Reading the interface between a minibinder and a STAS/SEC14 domain

The surface this binder covers combines loops rich in polar side chains with helices that expose a phenylalanine, an isoleucine and a pair of alanines. It belongs to a STAS/SEC14 domain-containing protein from Marinifaba aquimaris.

The target sequence is: MTTHTLSFGTITLLQKDIAEVIVNDGVEMNLEMVETYHQFLLENMPESFSLLINKKNAYTYSFEAQLQLATLTQINSMAVLVYSNISAAATKNLATMPRAIPWKLEVFNDRKNAIKWLQKKQNYTN

The starting minibinder, 70 residues long, is: DDEFDRLRRELRVLQRRIPADDRDALNFIKQLLQNVKDFKRNIKDPRERRREARRIRKRIEEIREDLRKQ

A model of the two together, with the target as the first chain:
């Protein structure tokens, strides 16, 4: 398992086609950070991959970042691991933003179940 | 009396009620305040403005409900 550190968080390759994303506490994700995040994914992941978005830390997004976040066609699915009902509500709020590519997203409070769901989604697509 | 101005005021009142160690609630309110500011500035269509304002009001109620459970 390889962990890559970016200025705003870490990305850990859980398997060749699944990565875990952790954003640092207190970050406001901006468009430049989203672009860096997407470039990393395109350079390091296969043509179809899925993401475990681990919301262990609290962070926000600029308006422009919310619109652009996770709009890559290569993203097959996203499992969002949350640690409170409020973080789940925040995730659902973010998911309602209008985007060119709709998210395939599910919210989880159990890491093992989130990973199983991603593996199932990725195996079905592969 | 713009609906987004009312939402901003409600969010600020709610923010004061959140315990300092409830990082998720404080963070969500911070995000909603930013959204209100950006929606007021960027959304021109009255239907879209009303729809987004209703979504934010629903989120405020979710935060209030969470406070009652604490």
């Amino acid at each position: 398992m390889t962990t890559h550190t970016l200025s705003f968080g870490t990305i850990t390759l859980l398997q060749k086609d699944i990565a875990e994303v952790i954003v640092n506490d207190g970050v406001e994700m901006n468009l430049e950070m989203v672009e860096t995040y997407h470039q990393f994914l395109l350079e390091n992941m296969p043509e179809s991959f899925s993401l475990l978005i681990n919301k262990k830390n609290a962070y926000t997004y600029s308006f422009e970042a919310q619109l652009q976040l996770a709009t890559l066609t290569q993203i097959n699915s996203m499992a969002v691991l949350v640690y409170s009902n409020i973080s789940a509500a925040a995730t659902k709020n973010l998911a309602t933003m209008p985007r060119a590519i709709p998210w395939k997203l599910e919210v989880f409070n159990d890491r093992k179940n989130a990973i199983k769901w991603l593996q199932k989604k990725q195996n079905y697509t592969n | 009396d713009d609906e987004f101005d009312r939402l901003r005021r409600e969010l600020r009142v709610l923010q004061r009620r959140i315990p300092a160690d409830d990082r998720d609630a404080l963070n969500f309110i911070k995000q909603l305040l930013q959204n209100v500011k950006d929606f007021k500035r960027n959304i021109k269509d009255p239907r879209e403005r009303r729809r987004e304002a209703r979504r934010i009001r629903k989120r405020i109620e979710e935060i209030r409900e969470d406070l009652r459970k604490q």

However plausible they look, all the structures and binding effects here are computed predictions, not measurements.

The binder's second helix runs from target D25, past the target loop around T60, to target F63. Its third helix joins the second against the target helix bearing I86 and N93. Each variant is built on the baseline, meaning the best design so far, and compared with it.

Does the K30->M variant retain, exceed or fall short of the starting design's binding? It is predicted to fall short. In the second helix, binder K30 rests against target T60, whereas methionine finds no lasting partner. Neighboring binder Q31 also loses its packing with T60 and its hydrogen bond to the backbone of target Y61. New contacts with target A58 and N93 apparently do not compensate, and lysine stays.

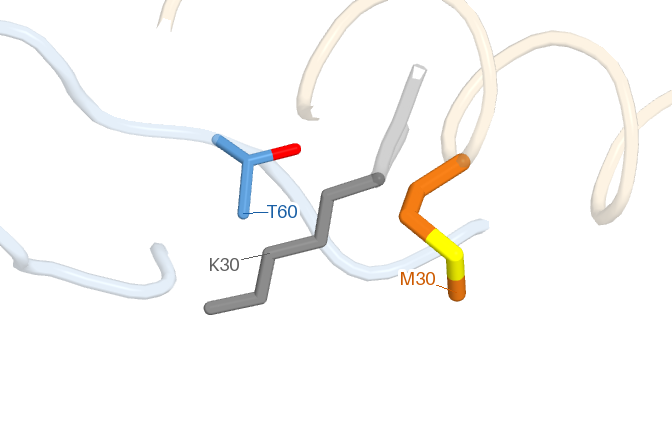
K30->M beside target T60, with the old side chain in gray, the new one in orange and the target in blue. Throughout, dashed lines are the polar contacts of just the one model drawn; only those that persist from model to model count as bonds in the text.

Suppose we introduce D24->G: what happens to binding? Predicted binding decreases. Binder D24, early in the second helix, hydrogen bonds to target S84 and lies against target I86. Glycine has no side chain for either job and only grazes target A58 and I86. The lost polar anchor, perhaps along with a more flexible backbone, is a likely cause. The baseline keeps aspartate.

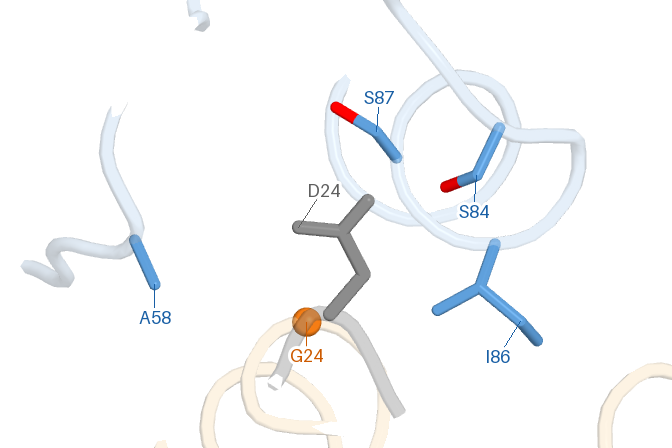
D24->G with target A58, S84, I86 and S87.

What is the impact of F28->M on binding strength? Computed binding strength drops sharply. From the second helix, the ring of binder F28 spreads across target I86, A89, A90 and N93, while methionine holds only I86. Binder F39 also leaves target M97, and binder I63 leaves I86. Being hydrophobic seems insufficient here without a shape that suits the patch, so phenylalanine remains.

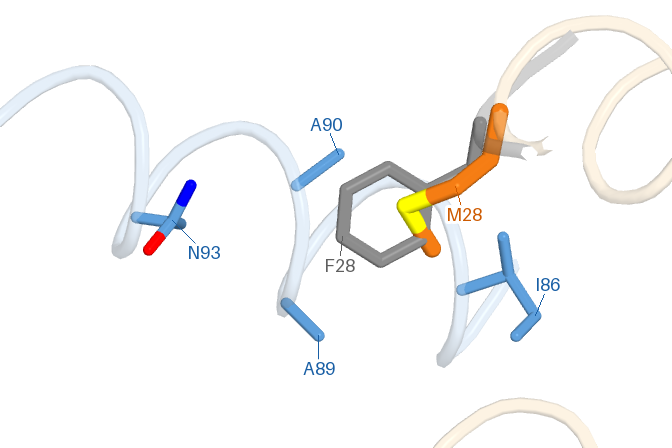
F28->M with target I86, A89, A90 and N93.

Where does the D66->H variant land relative to the baseline? It lands above it in predicted binding. Binder position 66, in the third helix, leans on target I86 before and after. Around that isoleucine, binder A25 comes into contact while binder I63 drops away. A largely uncharged ring may be a better neighbor for a hydrocarbon side chain than a carboxylate, which prefers water. H66 joins the baseline.

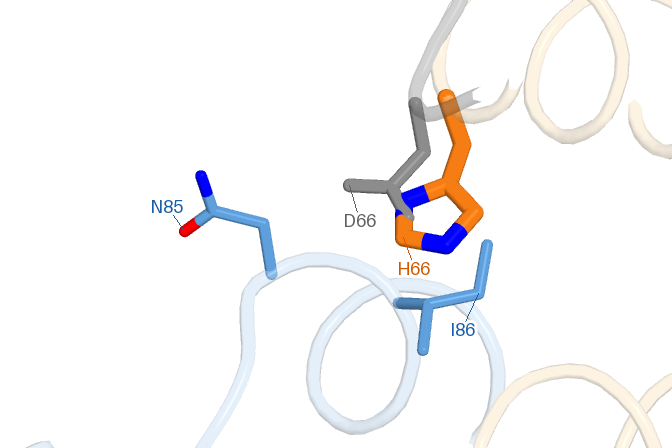
D66->H beside target N85 and I86.

Where does the A25->L variant stand against this new baseline? The prediction puts it far behind. Binder A25, in the second helix, touches target I86, and leucine does too, so the contacts do not explain the drop. One possibility is that the larger side chain crowds a tight space. Alanine is kept.

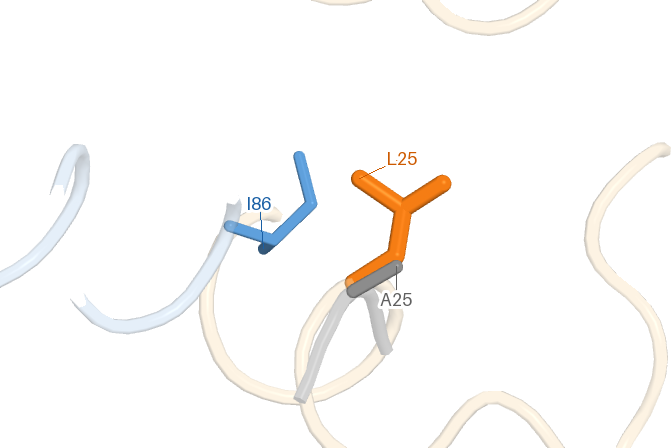
A25->L beside target I86.

Is F28->I one to keep or toss? Either would do, since modelled binding is about the same. Isoleucine holds target I86 and A90 but gives up the ring's contacts with A89 and N93. Binder D24 and A25 slip off I86, while binder Q34 and E62 gain hydrogen bonds to target T60 and N93, respectively. Retaining A90, which methionine loses, may help explain the tolerance. With no clear gain, the baseline keeps F28.

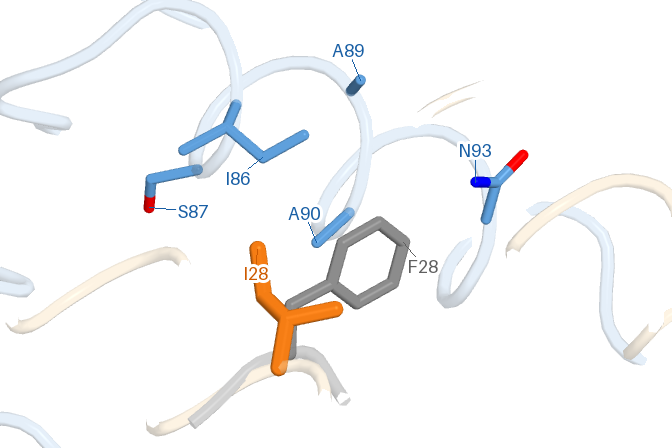
F28->I with target I86, S87, A89, A90 and N93.

Does the R55->F variant match the baseline, beat it or fall short? Its predicted binding falls short. Binder R55, in the third helix, only brushes target T96, and phenylalanine settles against that residue. The closer contact does not account for the loss, although a charged side chain may simply suit this peripheral position better than an oily ring. Arginine stays.

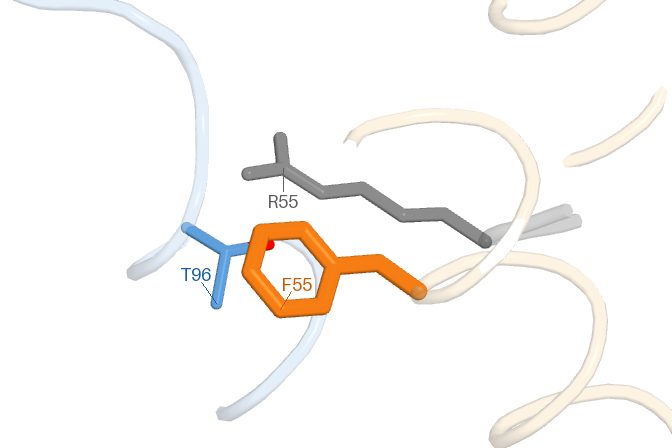
R55->F beside target T96.

What happens to binding if we make A25->G? It is expected to decrease. Without alanine's methyl group, the position hardly reaches target I86. Binder D24 also loses target S84 and I86, and binder N27 loses target A58, although polar contacts form with target E28 and N93. Glycine favors helices much less than alanine does and may loosen this end of the second helix. A25 remains.

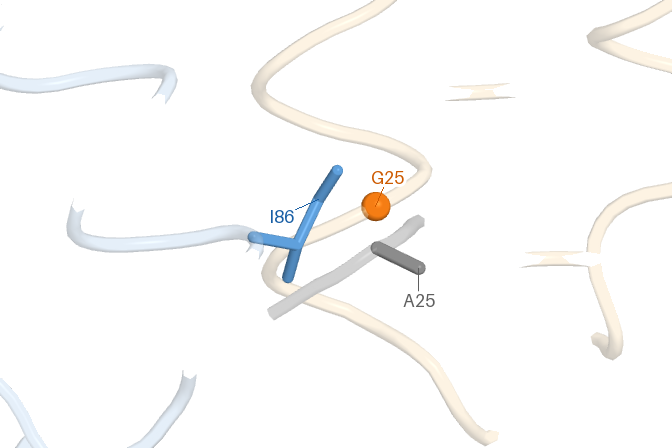
A25->G beside target I86.

How does A25->V affect binding strength? Predicted binding strength falls steeply. Valine meets target I86 just as alanine does, and binder N27 loses its packing against target Y59, a modest change for so large an effect. Taken with leucine and glycine, the result suggests that this position benefits from a small side chain but has little room for a branched one. The substitution is dropped.

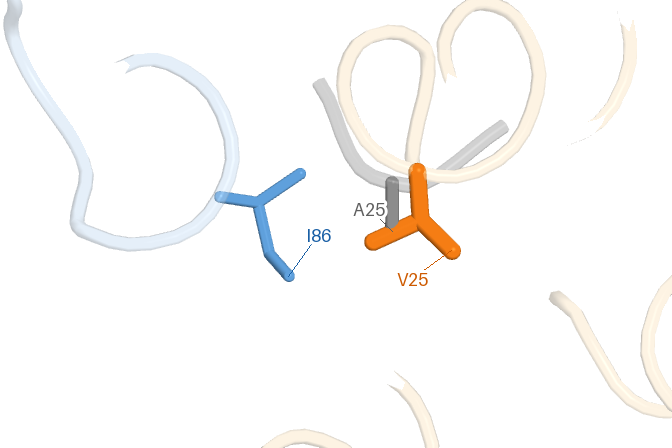
A25->V beside target I86.

Does the R23->Q variant land above the baseline, below it or on par? It is computed to land below. Binder R23, near the start of the second helix, forms a salt bridge with target D25. Neutral glutamine cannot replace that charge pairing and merely skims target A58. Binder N27 and Q31 also lose packing with target Y59 and T60, respectively, so the bridge may help seat the helix along the loop. R23 is retained.

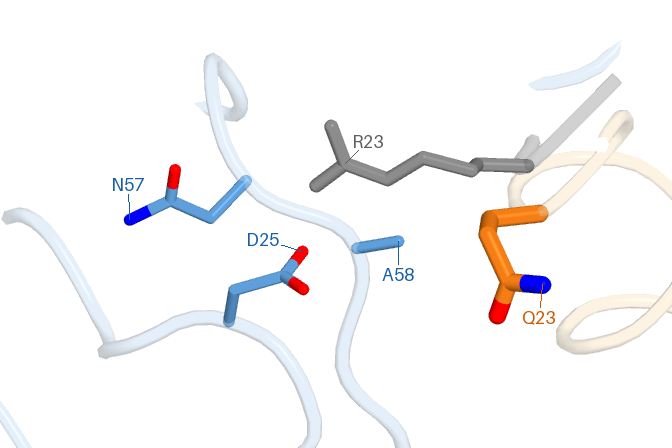
R23->Q with target D25, N57 and A58.

How does the D38->E variant stand relative to the baseline? It comes out ahead in predicted binding. Both acids, late in the second helix, lie against target F63, and glutamate's extra methylene may offer the ring more nonpolar surface. Elsewhere, binder R23 reaches target A58, binder K30 forms a salt bridge with target E28, and binder N35 hydrogen bonds to target N93. Binder D24 and A25 ease off target I86, and binder N27 leaves A58. The benefit could therefore be local or come from this wider shift. E38 is carried forward with H66.

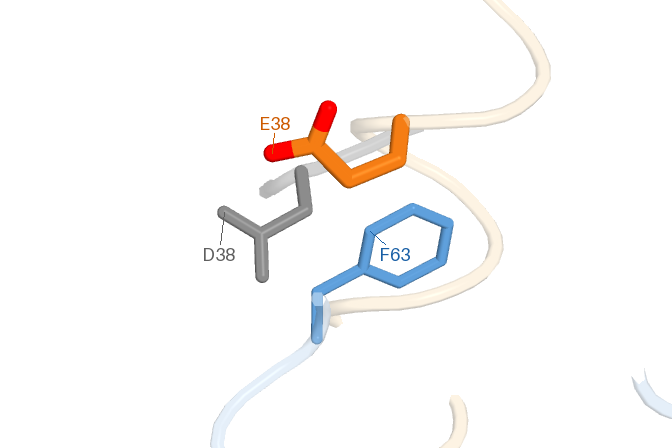
D38->E beside target F63.

Should we keep or toss Q31->L? Toss it, because modelled binding worsens. In this baseline, binder Q31 sits against target Q66 from the middle of the second helix. Leucine preserves that contact, while binder E62 loses target A89. The local contacts do not settle the cause, but an amide able to form hydrogen bonds may suit these polar surroundings better than a hydrocarbon.

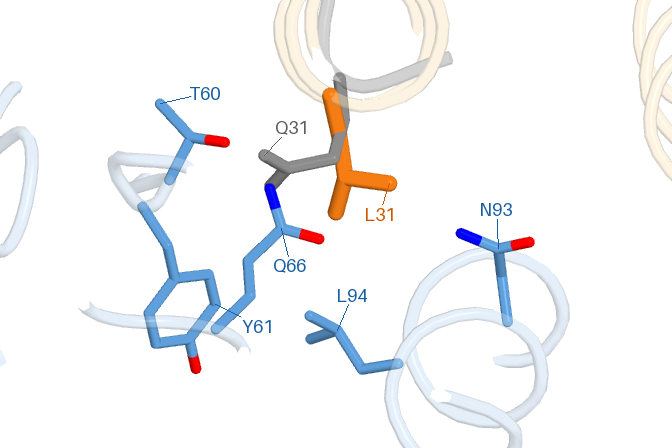
Q31->L with target T60, Y61, Q66, N93 and L94.

Does the F39->I variant exceed, retain or fall short of the baseline's binding? By prediction, it falls short. Binder F39, late in the second helix, spans target F63 and M97, whereas isoleucine reaches only F63. Contacts rearrange farther along the helix too: binder N27 trades target T60 for A58 and the Y59 backbone, and binder K30 loses its salt bridge. The ring's reach probably matters for covering this hydrophobic patch, and F39 stays.

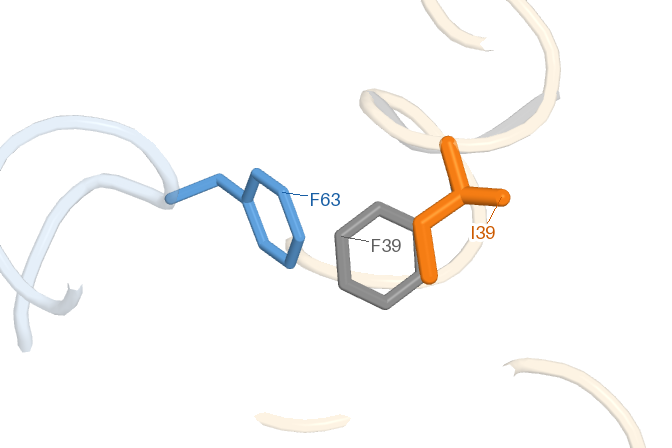
F39->I beside target F63, with the old binder laid onto the new pose.

If we introduce N27->Q, what becomes of binding? Predicted binding increases. In the baseline, binder N27 of the second helix rests only on target T60. Glutamine, longer by a methylene, lies along target A58, Y59 and T60. Binder K30 and Q31 also settle onto T60, and binder D24 returns to target I86. Broader coverage of the loop seems to outweigh the losses, which include the salt bridge to target E28 and a hydrogen bond to target N93. Q27 enters the baseline.

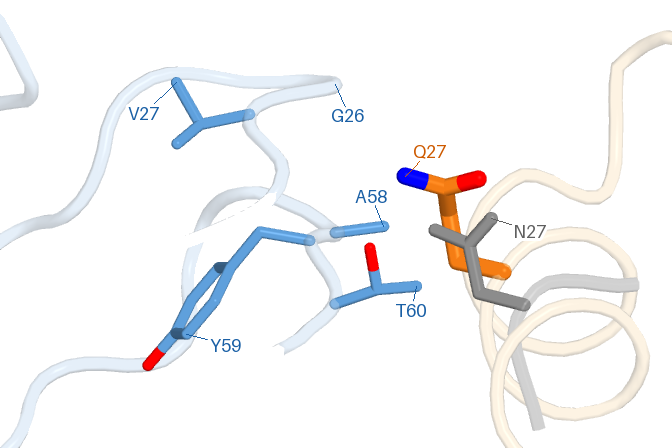
N27->Q with target G26, V27, A58, Y59 and T60.

What does F28->S do to binding strength? Computed binding strength decreases. Small, polar serine scarcely reaches target I86 and A90, giving up the ring's packing across that helix. Binder F39 loses target M97, binder Q34 loses its hydrogen bond to the backbone of target F63, and binder R59 shifts from target K92 to A89. Poor coverage is again the likely cause, though it does not explain why methionine, on an earlier baseline, costs more. F28 is kept.

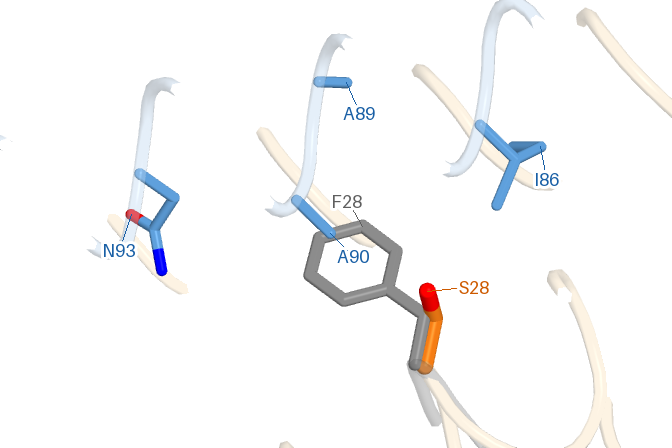
F28->S with target I86, A89, A90 and N93.

Where does the A25->S variant land against the baseline? It is on par in predicted binding. Binder A25 now only grazes target I86, and serine does the same, with no changes elsewhere. Serine is close to alanine in size, which fits the idea that this position needs a small side chain. The baseline continues with alanine.

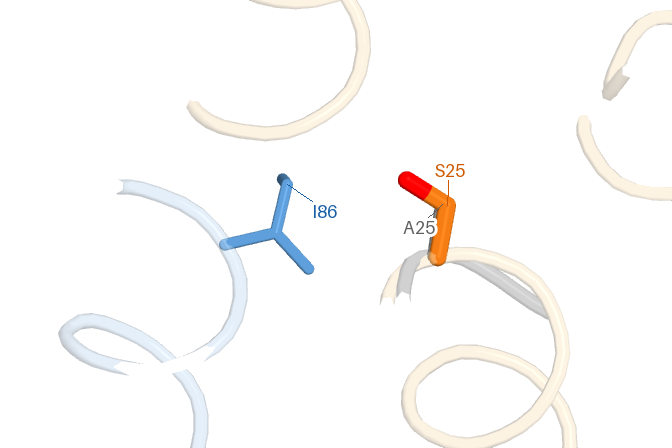
A25->S beside target I86.

Is the Q27->F variant ahead of the baseline, behind it or level? The prediction has it level. Phenylalanine covers target A58, Y59 and T60 as glutamine does, and adds target G26 to no clear benefit. Reaching along the loop may matter more than whether an amide or a ring does it. Glutamine stays.

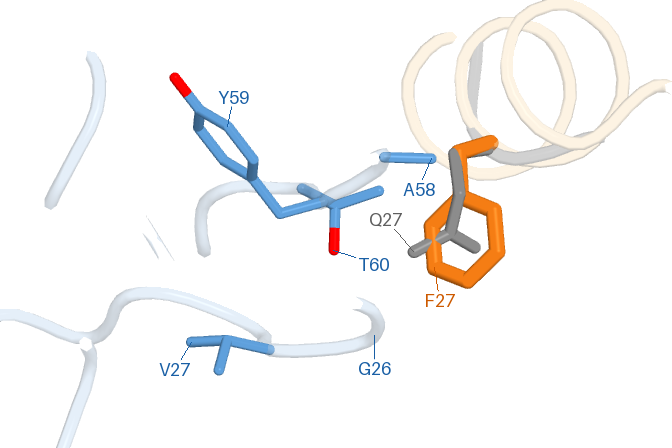
Q27->F with target G26, V27, A58, Y59 and T60.

The best design overall carries N27->Q, D38->E and D66->H. It is predicted to bind far better than the starting design, and its interface is modelled with confidence.

Its sequence is: DDEFDRLRRELRVLQRRIPADDRDALQFIKQLLQNVKEFKRNIKDPRERRREARRIRKRIEEIREHLRKQ

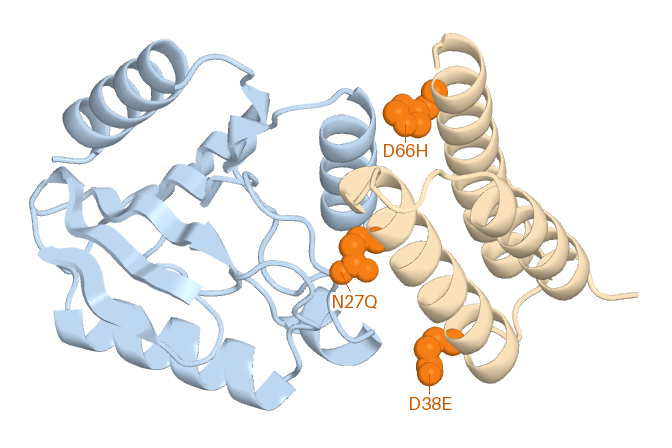
The whole final complex, with the target in pale blue, the binder in pale orange and the side chains that differ from the start as orange spheres.

For this target, the predictions favor a binder that covers both hydrophobic patches. Binder position 28 needs a side chain that fits against target I86 and A90, with phenylalanine or isoleucine serving, and histidine is preferred to aspartate at binder position 66 nearby. At the other patch, binder F39 spans target F63 and M97, and glutamate does better than aspartate at binder position 38.

Along the target's loops, the predictions favor reach and polar partners. Binder position 27 suits glutamine or phenylalanine lying across target A58 to T60. Binder R23 pairs with target D25, binder D24 hydrogen bonds to target S84, and binder K30 and Q31 rest on target T60, with Q31 also bonding to the backbone of target Y61. Binder position 25 is best kept small, as alanine or serine.

The predictions argue against glycine at binder positions 24 and 25, leucine or valine at 25, methionine or serine at 28, isoleucine at 39 and glutamine at 23. They also discourage adding hydrophobic residues for their own sake, since those tried at binder positions 30, 31 and 55 all lower the expected binding.